User: The target is a GST N-terminal domain-containing protein from Alphaproteobacteria.

Target sequence: MTETPFAPVLFLKAGCPFCMKVRLFLLEAGQLDGVVLREFAPGTEEETEIRGLLGPVVETVTFPAAELTPGSFTTESDAIVAHFAARAGVEPAALPTYQSYLNGVFKNLGALYRENMDLKKRLPPA

Starting minibinder: MKYPNYKPKNIIKKRKEIIKLLEEALKEAKELEKQGVKYIVTLEKYEGKPYVILLPVKNKIDKSLEKYLKERYPVYTLEEAIEILKKQ

A model of the two together, with the target as the first chain:
Amino acid sequence: MTETPFAPVLFLKAGCPFCMKVRLFLLEAGQLDGVVLREFAPGTEEETEIRGLLGPVVETVTFPAAELTPGSFTTESDAIVAHFAARAGVEPAALPTYQSYLNGVFKNLGALYRENMDLKKRLPPA
Amino acid sequence: MKYPNYKPKNIIKKRKEIIKLLEEALKEAKELEKQGVKYIVTLEKYEGKPYVILLPVKNKIDKSLEKYLKERYPVYTLEEAIEILKKQ
């Protein structure tokens, strides 16, 4: 046990657009160096370990997830962004790269995902 | 440091703060126990102040969670945390 300051921990799933949302915000806001990253690829032992540790302390295990202050766990990407925006004194709306992602790739991926799910609902059972 | 540099008011103020932290922790633990909620106890410094942190857990304490917390800060029983605070 050391006397080092608390560092928030961020739990990230590879390929997740919401996880990239948080990571990109942290990078552009200059906050990424102050965070411990626990990343995993789907289907790995790392995924199993991370889901196991979060299960007892969050209602539903989703990603991104974070321990923002000691013993305080959250799974909402907007809450995570808001926490760090407040610490940095940064307006997320004023960050051009972050906003470009939200309004471009992130938005388009969401639309494609929803269209894919709608199309799957119209497919006959195999 | 010897007599008479020792001021009772400062000692009383620190002791009252410690007692308040203990009372708050006991009250929270009793509420969790009434609800049947299991919890993990840790003692941390946050912004320069000691805290007893009661972390409610649903179901059971997972091995991965315990490992994660122990790597970051000490994990105690409530009784152990109380004894540590009394020695402050």

Expert: Every structure here is predicted and every outcome rests on a computed rating of the interface, not on measurement.

User: The binder's Asp62 rests against target Gly52 and Pro56. What does Asp62Tyr do?

Expert: It ranks better and becomes the baseline. Tyr62 touches only target Pro56, plausibly a good partner for an aromatic ring. Target Glu49 trades its salt bridge with binder Lys67 for a hydrogen bond with binder Ser64.

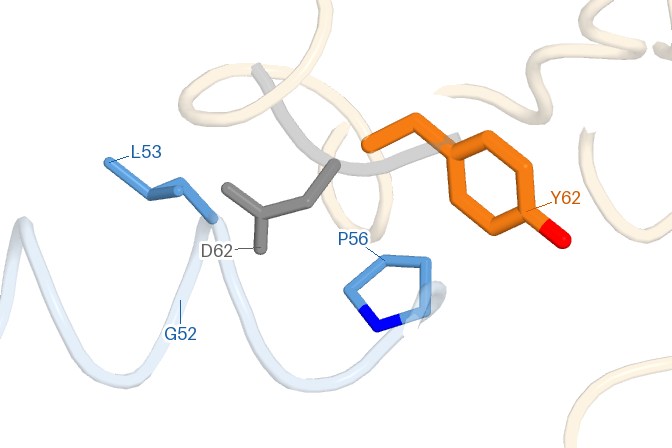
Asp62Tyr, with the old side chain gray, the new one orange, and target Gly52, Leu53 and Pro56 blue. In every panel, a dashed line is a polar contact in that particular model; the text goes by what most predictions agree on, which may be fewer bonds.

User: And Asn10Pro, where the asparagine touches target Gly71?

Expert: Predicted binding is about the same, so the baseline stays. Proline keeps that contact, suggesting that the amide adds little.

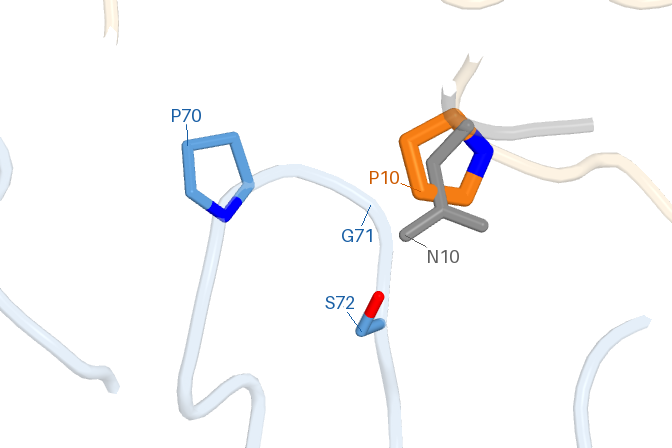
Asn10Pro beside target Pro70, Gly71 and Ser72.

User: What about Leu43Trp + Glu47Lys + Arg72Leu + Gln88Tyr? Leu43 and, faintly, Gln88 touch target Met1, while Glu47 and Arg72 form salt bridges with target Arg87 and Glu67, respectively.

Expert: This variant ranks far worse and cannot be placed reliably on the target. Reversing one charge and removing another probably costs both salt bridges, though no substitution is isolated.

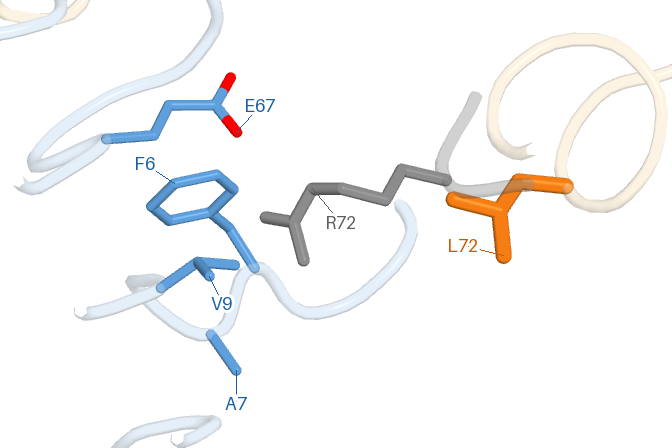
Arg72Leu, overlaid on the baseline's pose, near target Ala7, Val9 and Glu67.

User: How does Asn10Pro + Glu44Gly + Lys45Met fare? Asn10 touches target Gly71, Glu44 hydrogen-bonds to target Thr4, and Lys45 lies against target Met1 and Glu3.

Expert: It is a better predicted binder, and all three substitutions enter the baseline. Met45 lies along target Met1 to Glu3 and bonds backbone to backbone with target Thr4, which Gly44 only grazes. Pro10 spans target Pro70 to Ser72. Since Asn10Pro alone is neutral, the gain may involve closer pairing with the target's N-terminus.

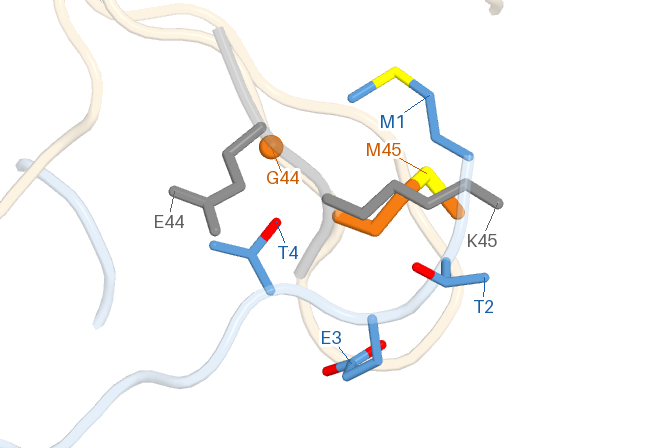
Lys45Met and Glu44Gly alongside target Met1 to Thr4.

User: Consider Lys7Phe + Leu65Trp + Arg72Val. Lys7 skims the target's Pro56 loop, Leu65 nestles against target Leu53, Pro56 and Val57, and Arg72 engages target Ala7, Val9 and Glu67.

Expert: Predicted binding is far weaker, with no dependable binding mode. Valine cannot reproduce arginine's salt bridge or side-chain hydrogen bond, which may contribute.

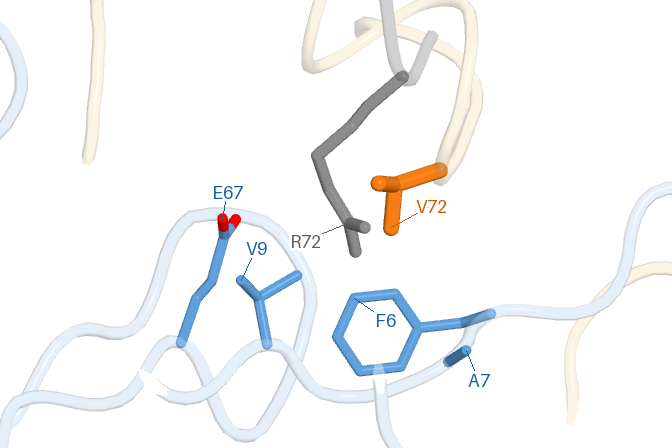
Arg72Val near target Ala7, Val9 and Glu67.

User: What of Lys7Ile + Leu43Asn + Met45Thr + Ser64Lys? Lys7 grazes the target's Pro56 loop, Leu43 and Met45 hold its N-terminus, and Ser64 hydrogen-bonds to its Glu49.

Expert: The set is computed to be highly unfavorable. Ile7 reaches target Val57 and Lys64 lies along the target's Glu49 helix, but Asn43 disengages and Thr45 only brushes target Glu3. Binder Glu47 and Gly48 lose their backbone bonds to that glutamate, so a loosened N-terminus is a likely cause.

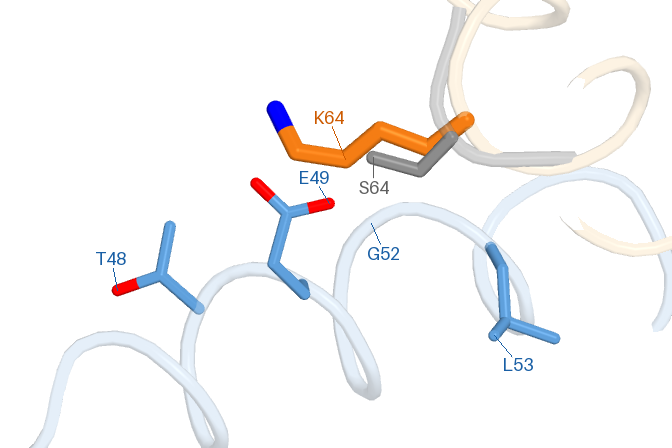
Ser64Lys beside target Thr48, Glu49, Gly52 and Leu53.

User: And Pro8Phe + Ser64Arg + Leu65Trp + Arg72His? The old residues' target partners include Val57, Glu49, Leu53 and Glu67, respectively.

Expert: It ranks worse. Arg64 forms a salt bridge with target Glu49, Trp65 bonds to the backbone of target Leu53, and His72 bonds to target Arg38. These gains perhaps fail to offset losing the salt bridge to target Glu67 and binder Met45's pairing with target Thr4.

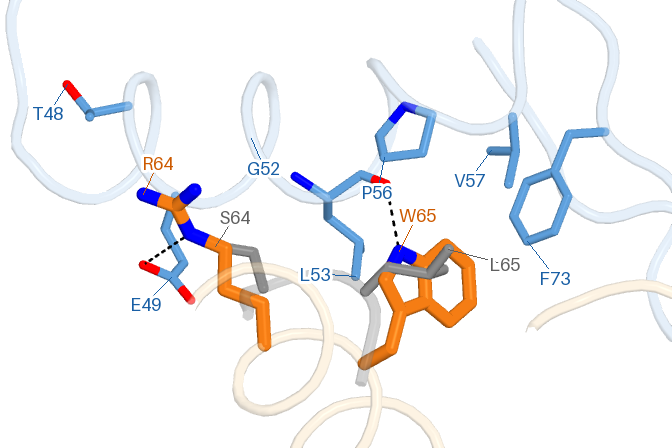
Leu65Trp and Ser64Arg near target Glu49, Leu53, Val57 and Phe73.

User: What happens with Met45Ser + Tyr46Thr + Arg72Leu? Met45 pairs with target Thr4, Tyr46 contacts target Phe6, Thr69, Pro70 and Arg87, and Arg72 bridges to target Glu67.

Expert: The result is a much poorer predicted binder with an uncertain placement. Shortening three interface side chains probably removes too much packing and polar bonding at once.

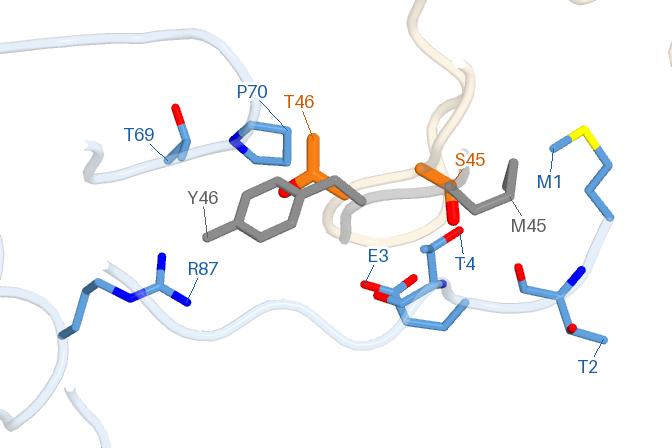
Met45Ser and Tyr46Thr, overlaid on the baseline's pose, near target Thr4, Pro70 and Arg87.

User: How about Leu43Tyr + Tyr46Phe + Tyr62His + Ser64Asp? Leu43 and Tyr62 touch target Met1 and Pro56, while Tyr46 and Ser64 hydrogen-bond to target Arg87 and Glu49, respectively.

Expert: Predicted binding is weaker. The new residues keep similar packing, but Phe46 lacks the hydroxyl for target Arg87, and Asp64 brings a like charge beside target Glu49. Binder Met45 also loses its backbone-to-backbone bond. Any of these could matter.

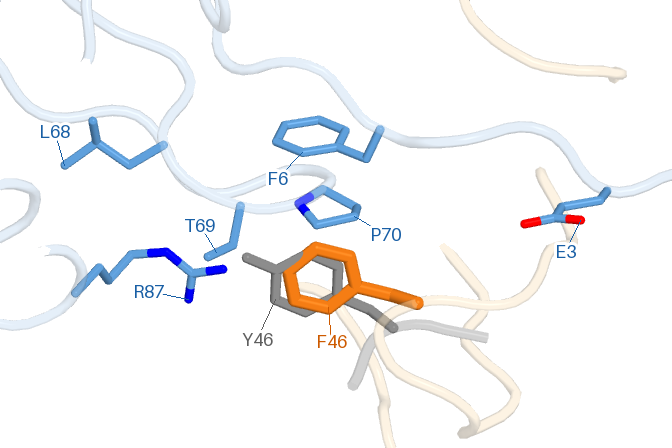
Tyr46Phe among target Phe6, Thr69, Pro70 and Arg87.

User: Ser64 bonds to target Glu49 and touches target Gly52 and Leu53. What does Ser64Asn do?

Expert: It is predicted to be tolerated, ranking about level, and the baseline stays. Asn64 bonds to the backbone of target Glu49, and binder Lys67 regains its salt bridge there, apparently an even exchange.

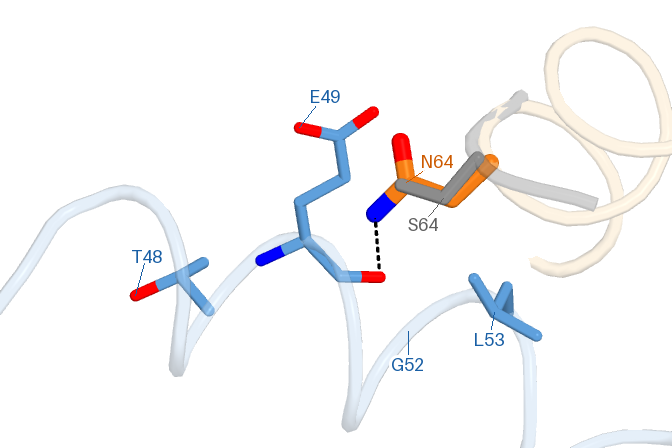
Ser64Asn beside target Glu49, Gly52 and Leu53.

User: And Pro8Gln + Gly44His + Met45Glu + Val52Ala? Pro8 touches target Val57, Gly44 grazes the target's N-terminus, Met45 pairs with it, and Val52 has no lasting contact.

Expert: This is predicted to be severely damaging. His44 reaches target Pro70, but Glu45 sits near target Glu3, which loses its backbone bonds with binder Glu47 and Gly48. Repulsion between the glutamates may help dislodge the N-terminus.

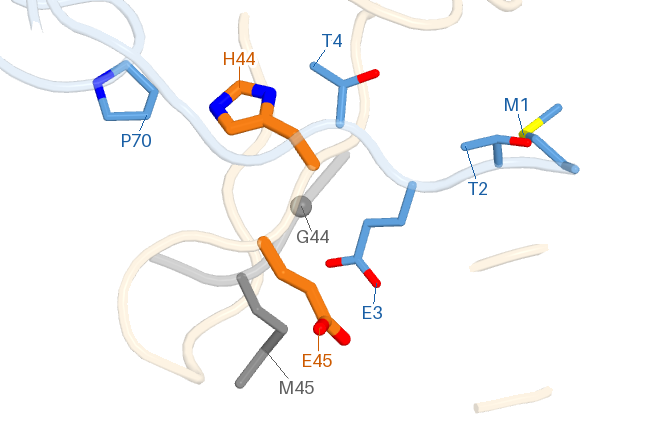
Met45Glu and Gly44His near target Glu3, Thr4 and Pro70.

User: What about Met45His + Tyr51Ile + Ser64Val + Tyr73Ile? Tyr51 leans on target Pro70, while Met45, Ser64 and Tyr73 hydrogen-bond to target Thr4, Glu49 and Glu67, respectively.

Expert: It ranks far worse, and no trustworthy arrangement emerges. Valine and isoleucine side chains cannot hydrogen-bond to those glutamates, which is one possible cause.

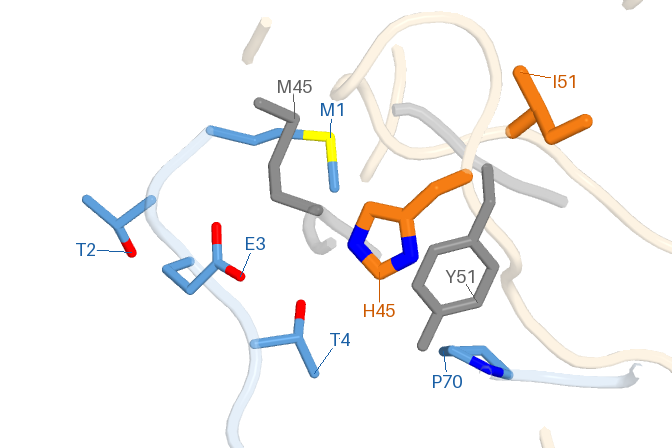
Met45His and Tyr51Ile, overlaid on the baseline's pose, near target Met1 to Thr4 and Pro70.

User: Ile18 makes no consistent target contact. How does Ile18Leu compare?

Expert: The ranking hardly moves, and the baseline stays. Leu18 is also off the interface, which probably explains the indifference.

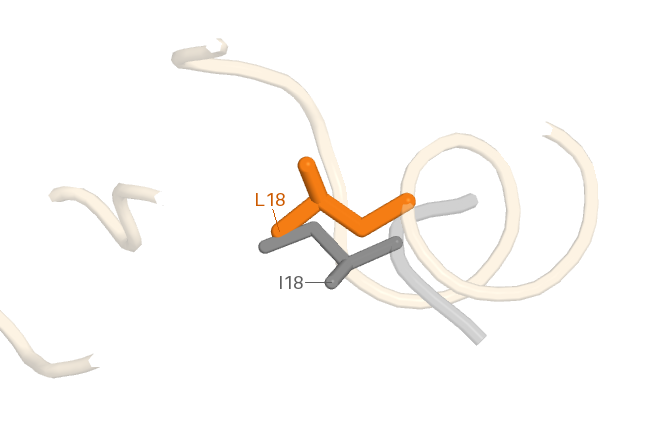
Ile18Leu, with no target residue near enough to draw.

User: Consider Lys7Ile + Gly44Phe + Met45Thr. Lys7 skims the target's Pro56 loop, Gly44 grazes target Met1 and Thr4, and Met45 spans that N-terminal stretch.

Expert: It is a poorer predicted binder. Phe44 meets target Thr4 and Pro70, and Thr45 keeps the backbone pairing but lets go of target Met1 and Thr2. Binder Tyr46 loses target Thr69 and Arg87. These losses seem to outweigh the new packing.

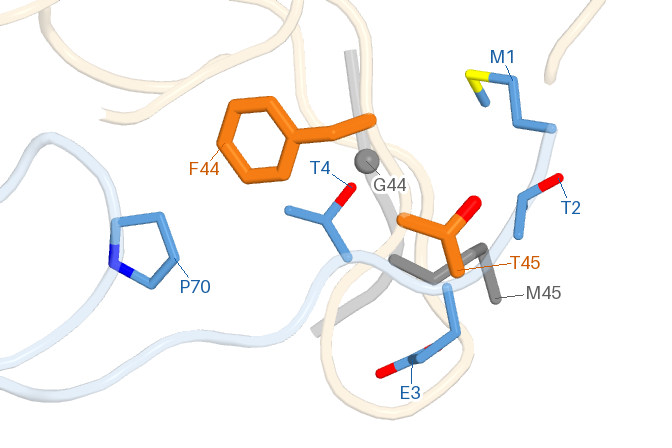
Met45Thr and Gly44Phe near target Met1 to Thr4 and Pro70.

User: How does Tyr6Lys + Pro8Lys + Ile12Arg + Ser64Asn fare? Tyr6 brushes target Pro56, Pro8 touches target Val57, Ile12 has no regular partner, and Ser64 bonds to target Glu49.

Expert: Predicted binding is stronger, and all four join the baseline. Asn64 and binder Lys67 engage target Glu49 as they do with Ser64Asn alone, which is neutral. The three new basic residues make no lasting target contact, so the contacts leave the gain unexplained.

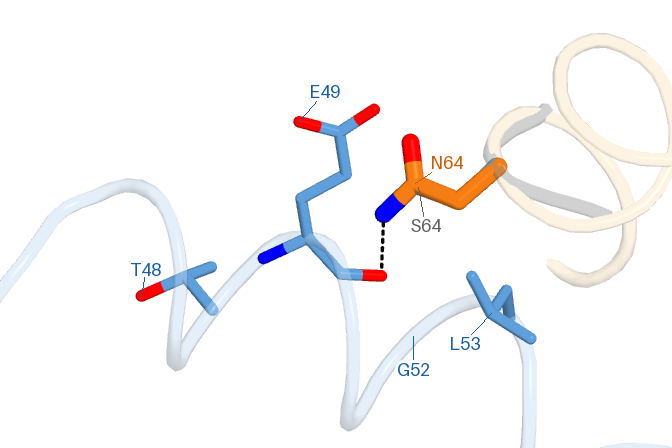
Ser64Asn near target Thr48, Glu49, Gly52 and Leu53.

User: And Pro4Lys + Lys13Ala + Tyr62Asn? Of these, only Tyr62 consistently touches the target, at Pro56.

Expert: The variant is computed to be unfavorable. Asn62 leaves target Pro56 to bond with the backbone of target Gly52, and binder Asn64 loses its hydrogen bond to target Glu49. Removing the aromatic ring is a plausible cause, consistent with Asp62Tyr, though it is not isolated here.

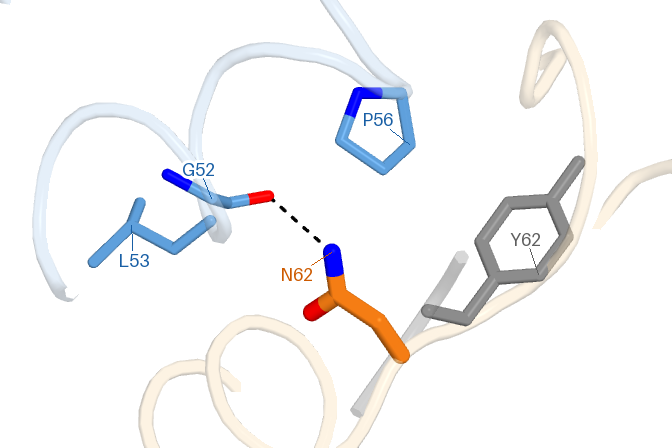
Tyr62Asn beside target Gly52, Leu53 and Pro56.

User: Which design is best overall?

Expert: The current baseline, which ranks far better than the start and has a confidently predicted interface. It carries Tyr6Lys + Pro8Lys + Asn10Pro + Ile12Arg + Glu44Gly + Lys45Met + Asp62Tyr + Ser64Asn.

Final sequence: MKYPNKKKKPIRKKRKEIIKLLEEALKEAKELEKQGVKYIVTLGMYEGKPYVILLPVKNKIYKNLEKYLKERYPVYTLEEAIEILKKQ

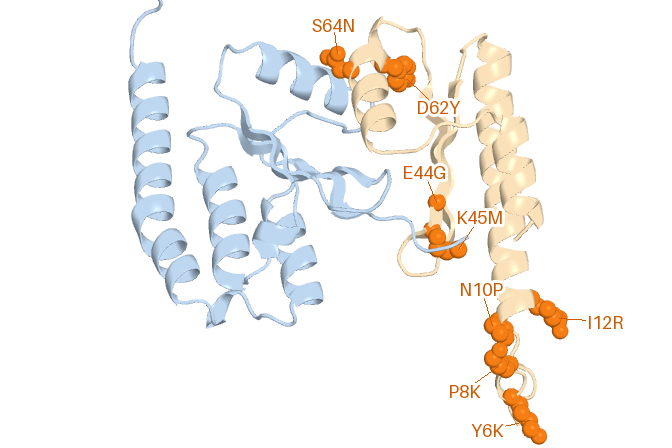
The final complex, with the target pale blue, the binder pale orange, and side chains that differ from the start as orange spheres.

User: What does this target want from a binder?

Expert: The predictions favor two contact regions. In one, a binder strand and loop pair with the target's N-terminus through the backbones of Met45, Glu47 and Gly48. A long, uncharged side chain at 45 beside glycine at 44 appears to suit this. Binder Tyr46 and Tyr51 supply aromatic packing on target Pro70, while Tyr46's hydroxyl and Glu47's charge engage target Arg87.

In the other, a binder helix sets aromatic Tyr62 on target Pro56, and Leu65 and Tyr68 on the hydrophobic surface around target Leu53. Binder Tyr68, Arg72 and Tyr73 surround target Glu67 with hydrogen bonds and positive charge. A small, neutral, polar residue at binder position 64 joins Lys67 in meeting target Glu49.

The predictions disfavor replacing binder Met45, Tyr46 or Arg72, and placing acidic side chains at 45 or 64, next to target glutamates. These warnings all come from variants with several substitutions, so each position's share remains an inference.